The target is a DUF3168 domain-containing protein from Burkholderiales.

Target sequence: MSVKVIRALLVANRAATDVVPADRIVAGVVPAESALPALSITHISTVPVGALDAAAEFSLVRSRVQVTIIAKDYPGVKSLADIVRRACNFERGLIAGVDVASVMRDTVGPDYQDQAGIHFGSVDFMVTYHEQN

Starting binder sequence: MKIKLYVSKNPGGILSAEIEEDDKIYSIFAFLDKNGKVDYIMIIIYFKEDGKKYMEPIRFDFRNR

All structures and outcomes here are computed predictions rather than experimental results.

The starting binder is the first template. A variant changes its glutamate 18 to tryptophan and aspartate 61 to serine. Glu18 grazes target Gln115, and Asp61 grazes target Ile44 and Arg64. Do these mutations strengthen predicted binding? No, it gets far weaker, and no reliable pose emerges. Such light contacts do not explain the loss.

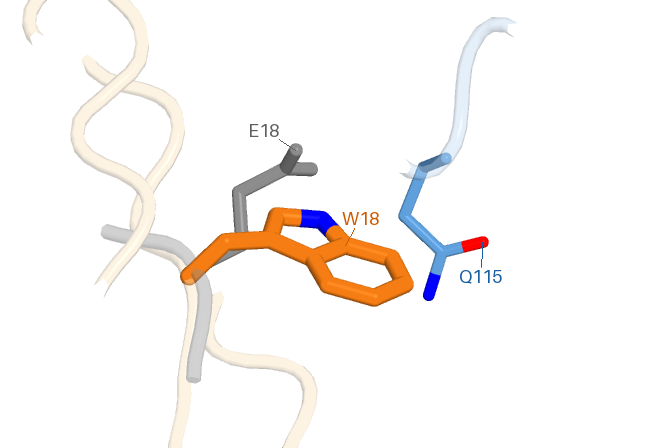
Glutamate 18 to tryptophan, overlaid on the template's pose near target Gln115, with the old side chain gray, the new one orange and target residues blue. Here and below, any dashes link polar atoms that lie close in one sampled model; a bond that most other predictions lack is treated as absent in the text.

Binder tyrosine 6, which rests against target Gln115, changes to phenylalanine, and isoleucine 19, which has no lasting target contact, to tyrosine. True or false: this variant is predicted to bind less tightly than the template. True, far less tightly, with no dependable placement on the target. Either the missing hydroxyl or the added bulk could be responsible.

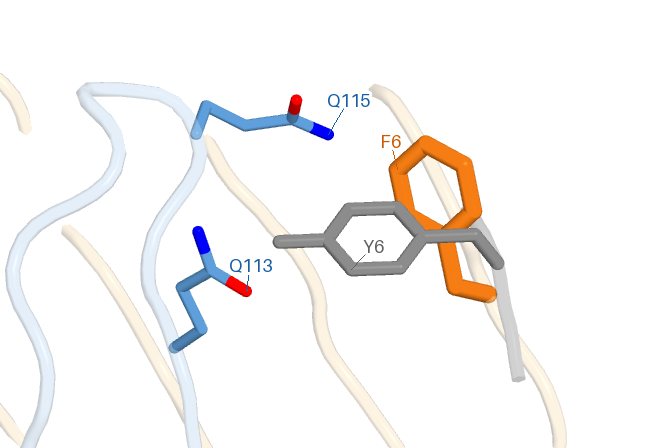
Tyrosine 6 to phenylalanine, overlaid on the template's pose near target Gln113 and Gln115.

Tyrosine 6 to phenylalanine now comes with methionine 42 to asparagine. Binder Tyr6 touches target Gln115, and Met42 lies against target Tyr112. True or false: the modelled binder no longer binds as well as the template. True, it binds much less well, and its pose is uncertain. A short amide may be a poor partner for an aromatic ring, but the shared mutation at position 6 is also suspect.

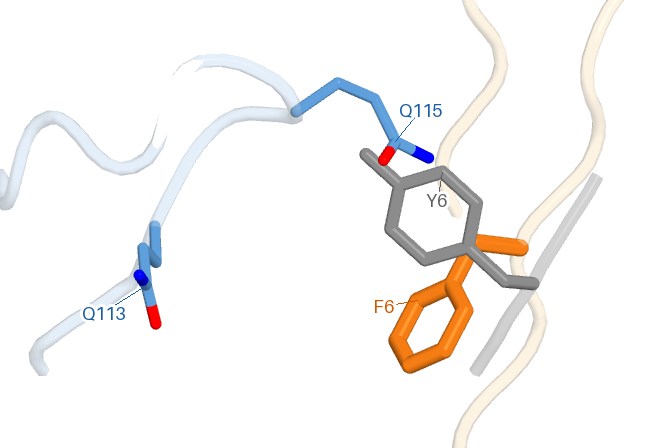
Tyrosine 6 to phenylalanine, superimposed on the template's pose beside target Gln113 and Gln115.

In the binder's fifth strand, tyrosine 54 changes to phenylalanine and methionine 55 to tryptophan. Tyr54 contacts target Val29 and Pro31, while Met55 touches target Ala32 and Ile70 and forms a backbone hydrogen bond with target Val30. What consequence does this have for predicted binding? It becomes far weaker, with no trustworthy pose. A rigid indole may not fit where flexible methionine does, though neither mutation is tested alone.

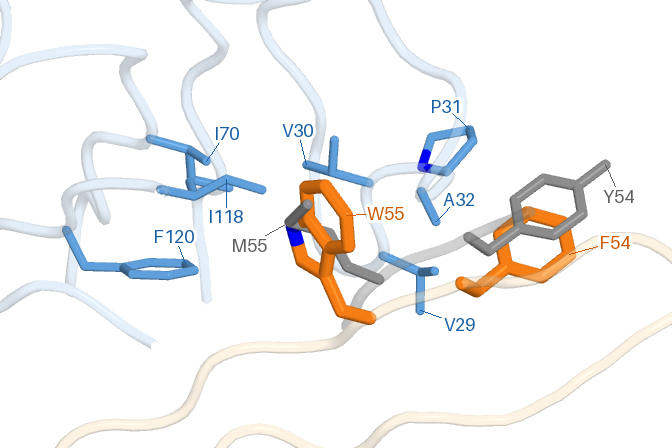
Methionine 55 to tryptophan and tyrosine 54 to phenylalanine, with target Val29, Val30, Pro31, Ala32 and Ile70.

Binder lysine 53 changes to glutamate and methionine 55 to arginine. Lys53 touches target Glu33 and shares a backbone hydrogen bond with target Ala32, beside Met55's contacts with the target's Val30, Ala32 and Ile70. Is binding expected to strengthen? No, it weakens sharply, and the binder finds no convincing position. Plausibly, the new glutamate repels target Glu33, or arginine's charge suits the nonpolar patch poorly.

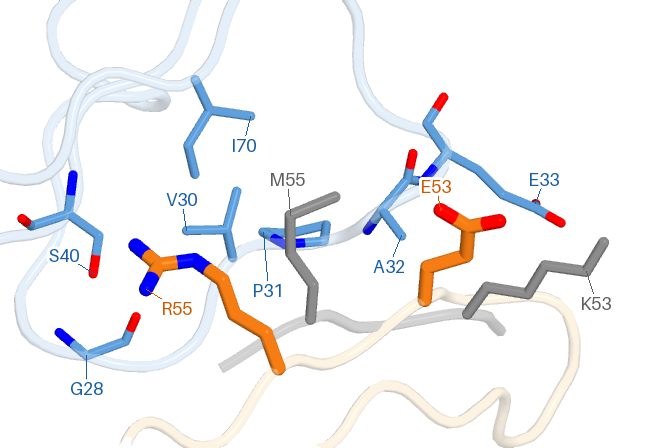
Methionine 55 to arginine and lysine 53 to glutamate, overlaid on the template's pose near target Val30, Ala32, Glu33 and Ile70.

Binder lysine 53, next to target Ala32 and Glu33, changes to tryptophan, and glutamate 56, which lies against target Val29, to glutamine. True or false: the model has this variant binding less tightly than the template. False; it binds far more tightly and becomes the new template.

Trp53 keeps the backbone bond to target Ala32 but leaves Glu33, and Gln56 still touches target Val29. Elsewhere, binder Tyr40 and Met42 gain target Pro110, and binder Ile44 gains target Tyr112. Binder Phe29, Met55 and Arg59 lose their packing with target Asp114, Ala32 and Ile44, respectively. A neutral amide may suit the valine better than a charge does, or the binder may sit better overall; the mutations' effects cannot be separated.

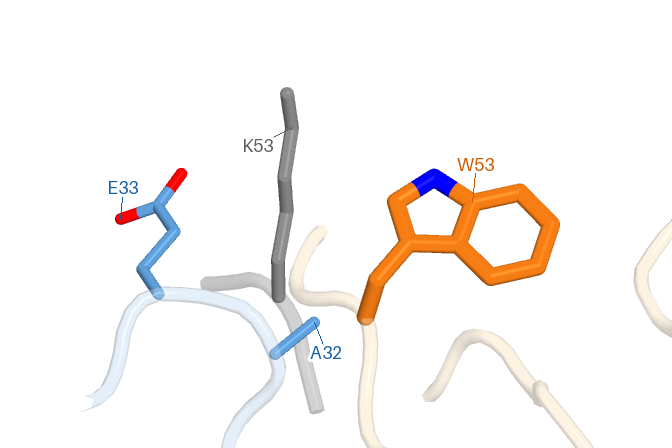
Lysine 53 to tryptophan, with target Ala32 and Glu33.

Binder asparagine 10, a loop residue without a stable contact, changes to tyrosine. Phenylalanine 29, in the third strand against target Tyr112 and Gln113, changes to proline. True or false: predicted binding now falls short of the template's. False; it improves, and both mutations join the template. Tyr10 reaches target Pro110, while Pro29 touches only target Tyr112. Binder Met42 loses target Pro110, and binder Tyr54 loses target Val30. Aromatic rings pack well against proline, so Tyr10 may help, although the credit belongs to the pair.

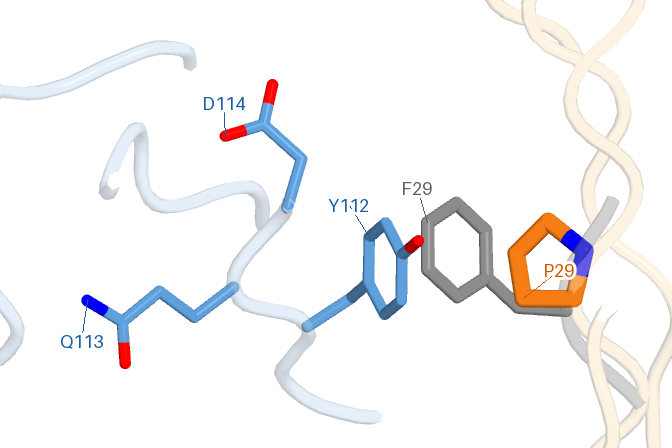
Phenylalanine 29 to proline, with target Tyr112, Gln113 and Asp114.

Binder serine 8, in a loop with no persistent contact, changes to glutamine, and proline 29, against target Tyr112, returns to phenylalanine. What does this do to modelled binding? It becomes weaker. Gln8 makes no steady contact, and Phe29 touches target Tyr112 and Asp114. Binder Met42 and Arg59 gain target Pro110 and Thr107, respectively, while binder Ile58 loses target Thr42. These mixed shifts offer no clear explanation.

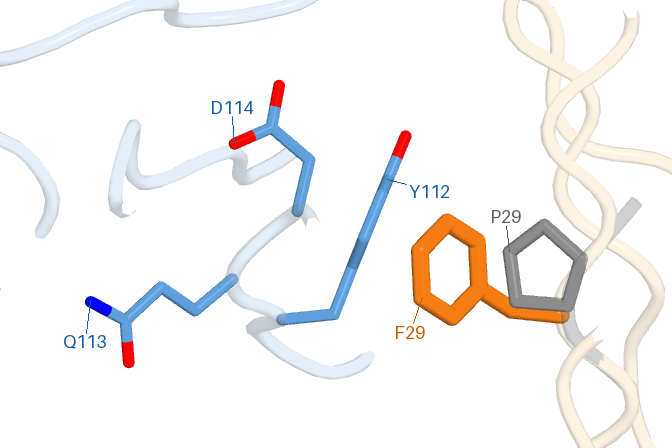
Proline 29 to phenylalanine, with target Tyr112, Gln113 and Asp114.

Binder serine 27 and methionine 42 both change to asparagine. Ser27 only brushes target Tyr112, whereas Met42 packs against target Tyr112 and Phe120. Does this strengthen predicted binding? No, it gets far weaker, leaving the pose unresolved. Both variants carrying Asn42 fare badly, which suggests that these target rings favor a nonpolar neighbor.

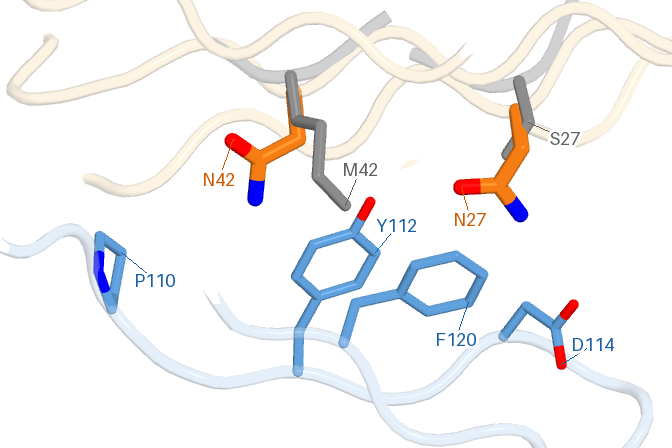
Methionine 42 to asparagine and serine 27 to asparagine, with target Pro110, Tyr112, Asp114 and Phe120.

Binder proline 29, against target Tyr112, changes to phenylalanine, and methionine 55 to leucine. In this template Met55 touches target Val30, Ile70 and Phe120. True or false: this variant is expected to bind less tightly. True, by a wide margin. Phe29 retains target Tyr112, and binder Tyr54 regains target Val30. Leu55 keeps its packing and backbone bond with target Val30 but misses Ile70 and Phe120. Methionine's unbranched reach probably matters, which would also fit the results with bulky tryptophan and charged arginine.

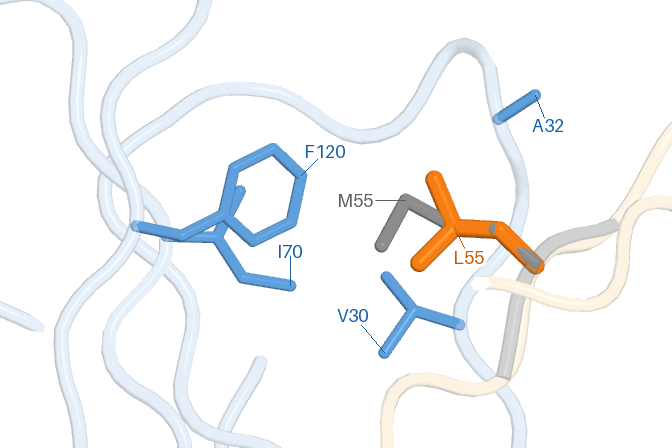
Methionine 55 to leucine, with target Val30, Ala32, Ile70 and Phe120.

Binder proline 11 changes to serine and asparagine 64 to aspartate. Both sit in loops without consistent target contacts. True or false: the binder is no longer predicted to bind as well as the template. True, it binds less well. Neither new residue engages the target, so contacts do not account for this; loop flexibility or charge might.

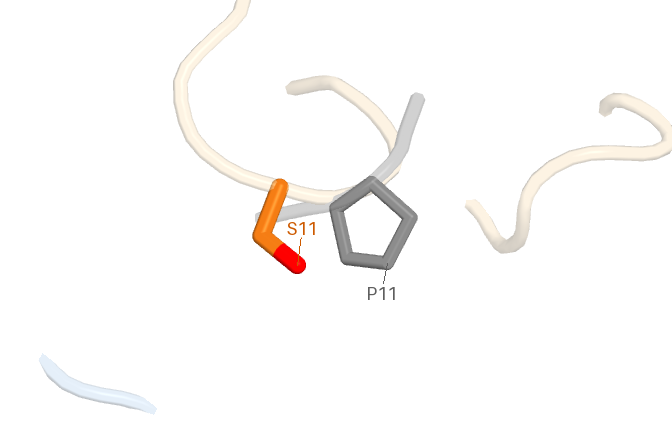
Proline 11 to serine, with no target residue close enough to be drawn.

Binder glycine 13, in the second strand with no regular contact, changes to asparagine, and proline 29, on target Tyr112, to phenylalanine. What is the consequence for predicted binding? Essentially none, and the template stays. Asn13 remains unengaged, while Phe29 touches target Tyr112, Gln113 and Asp114. Binder Met42 and Arg59 again gain target Pro110 and Thr107, but binder Phe31 loses target Tyr112. Position 29 seems able to take either ring, so the earlier losses with Phe29 may owe more to its companion mutations.

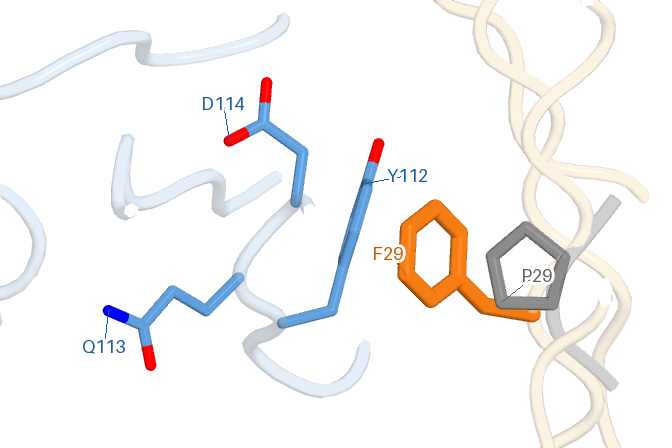
Proline 29 to phenylalanine, beside target Tyr112, Gln113 and Asp114.

Binder serine 27, which skims target Tyr112, changes to threonine, and tyrosine 54, against target Val29 and Pro31, to valine. Does modelled binding strengthen? No, it stays about the same, and the template is kept. Both new residues preserve those contacts, though binder Tyr46 loses its hydrogen bond to target Asp114. A small nonpolar side chain appears sufficient at position 54.

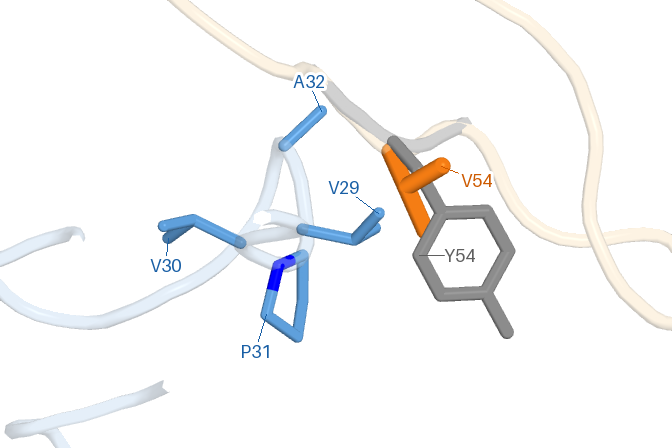
Tyrosine 54 to valine, with target Val29, Val30, Pro31 and Ala32.

Binder phenylalanine 31, which packs against target Pro110 and Tyr112, changes to tyrosine, and tyrosine 54, on target Val29 and Pro31, to phenylalanine. True or false: predicted binding is looser than the template's. True, far looser, with no credible pose. Since valine is tolerated at 54, losing that hydroxyl is an unlikely cause, and adding one at 31 may disturb the packing. Still, both variants with Phe54 fare badly, so it remains suspect.

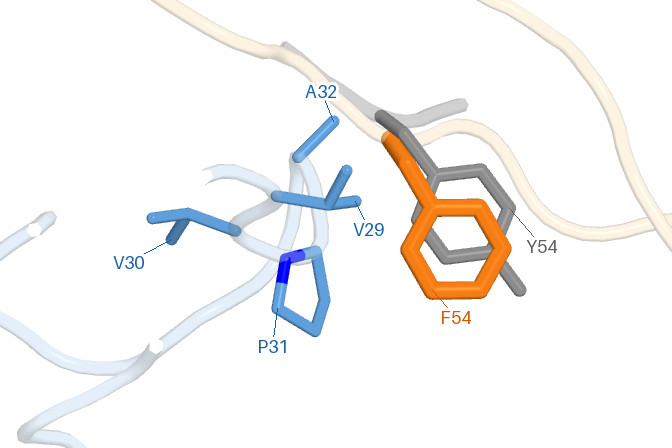
Tyrosine 54 to phenylalanine, with target Val29, Val30, Pro31 and Ala32.

Binder isoleucine 14, in the second strand against target Tyr112, changes to serine, and proline 57, against target Ser40 and Thr68, to alanine. True or false: the variant is no longer expected to match the template's binding. True, it falls far short. Ser14 has no stable contact, while Ala57 touches target Phe120 and hydrogen-bonds through its backbone to target Thr68. Binder Arg59 gains target Thr107, and binder Ile58 loses target Ile44. The new bond probably cannot make up for the lost packing.

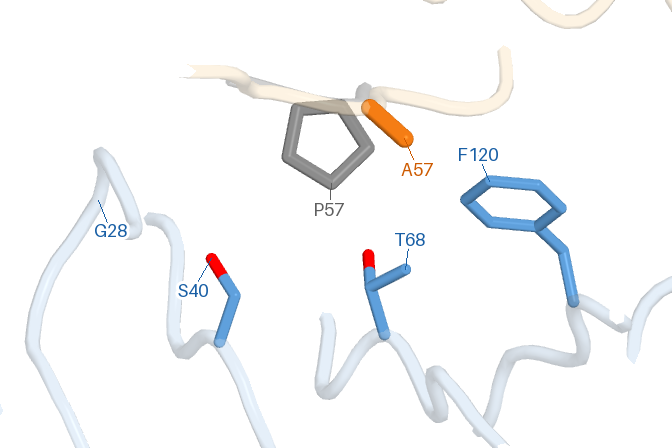
Proline 57 to alanine, with target Gly28, Ser40, Thr68 and Phe120.

Binder serine 27, lightly touching target Tyr112, changes to alanine, and phenylalanine 31, on target Pro110 and Tyr112, to leucine. What follows for predicted binding? It becomes far weaker. Ala27 makes no lasting contact, and Leu31 keeps only target Pro110. Binder Ile44 also loses target Tyr112, and binder Tyr46 its bond to target Asp114. Binder Tyr6 picks up both of those target residues, and binder Tyr54 gains target Val30. Poorer packing around target Tyr112 is a plausible cause.

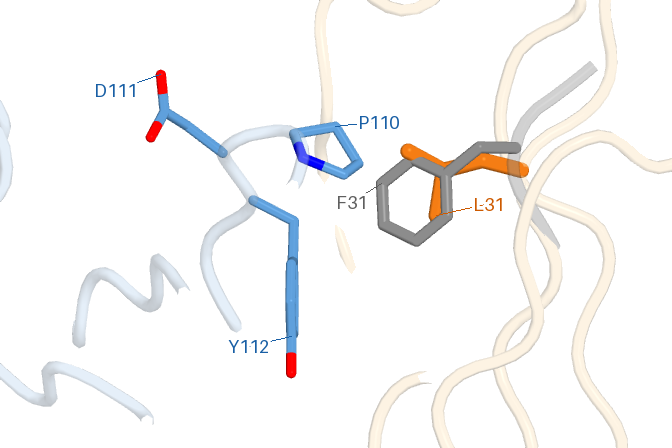
Phenylalanine 31 to leucine, with target Pro110, Asp111 and Tyr112.

The best design overall carries lysine 53 to tryptophan, glutamate 56 to glutamine, asparagine 10 to tyrosine and phenylalanine 29 to proline. It is predicted to bind far better than the starting binder, with a confidently modelled interface.

Final binder sequence: MKIKLYVSKYPGGILSAEIEEDDKIYSIPAFLDKNGKVDYIMIIIYFKEDGKWYMQPIRFDFRNR

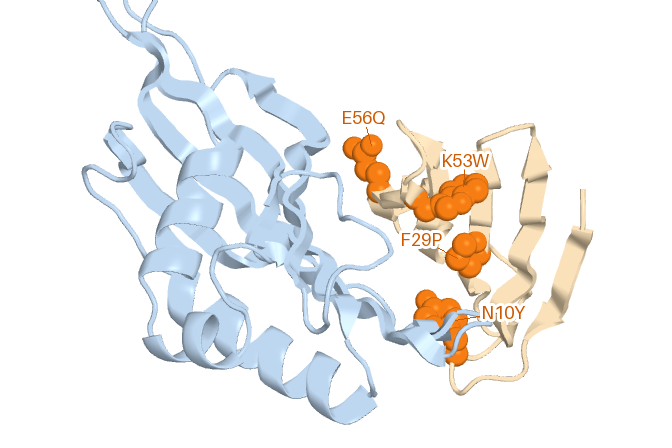
The final complex, with the target pale blue, the binder pale orange and the side chains that differ from the start as orange spheres.

The predictions favor a binder that covers target Pro110, Tyr112 and Phe120 with aromatic and nonpolar side chains. The binder supplies tyrosines at 10 and 40, isoleucines at 14 and 44, phenylalanine at 31, methionine at 42, and proline or phenylalanine at 29.

They also favor a fifth strand held by backbone hydrogen bonds from binder positions 53, 55 and 59 to target Ala32, Val30 and Gln66. Along it, the preferred residues are tryptophan at 53 together with glutamine at 56, tyrosine or valine at 54, flexible methionine at 55 and proline at 57. Binder Arg59 adds a salt bridge to target Asp124, although that position is never varied.

Because every mutation comes paired with another, the cautions are inferences. The predictions argue against replacing binder Met55 or Phe31, putting small polar residues at 14 or 42, placing phenylalanine at 6 or 54, and assuming that loops without target contacts are free to change.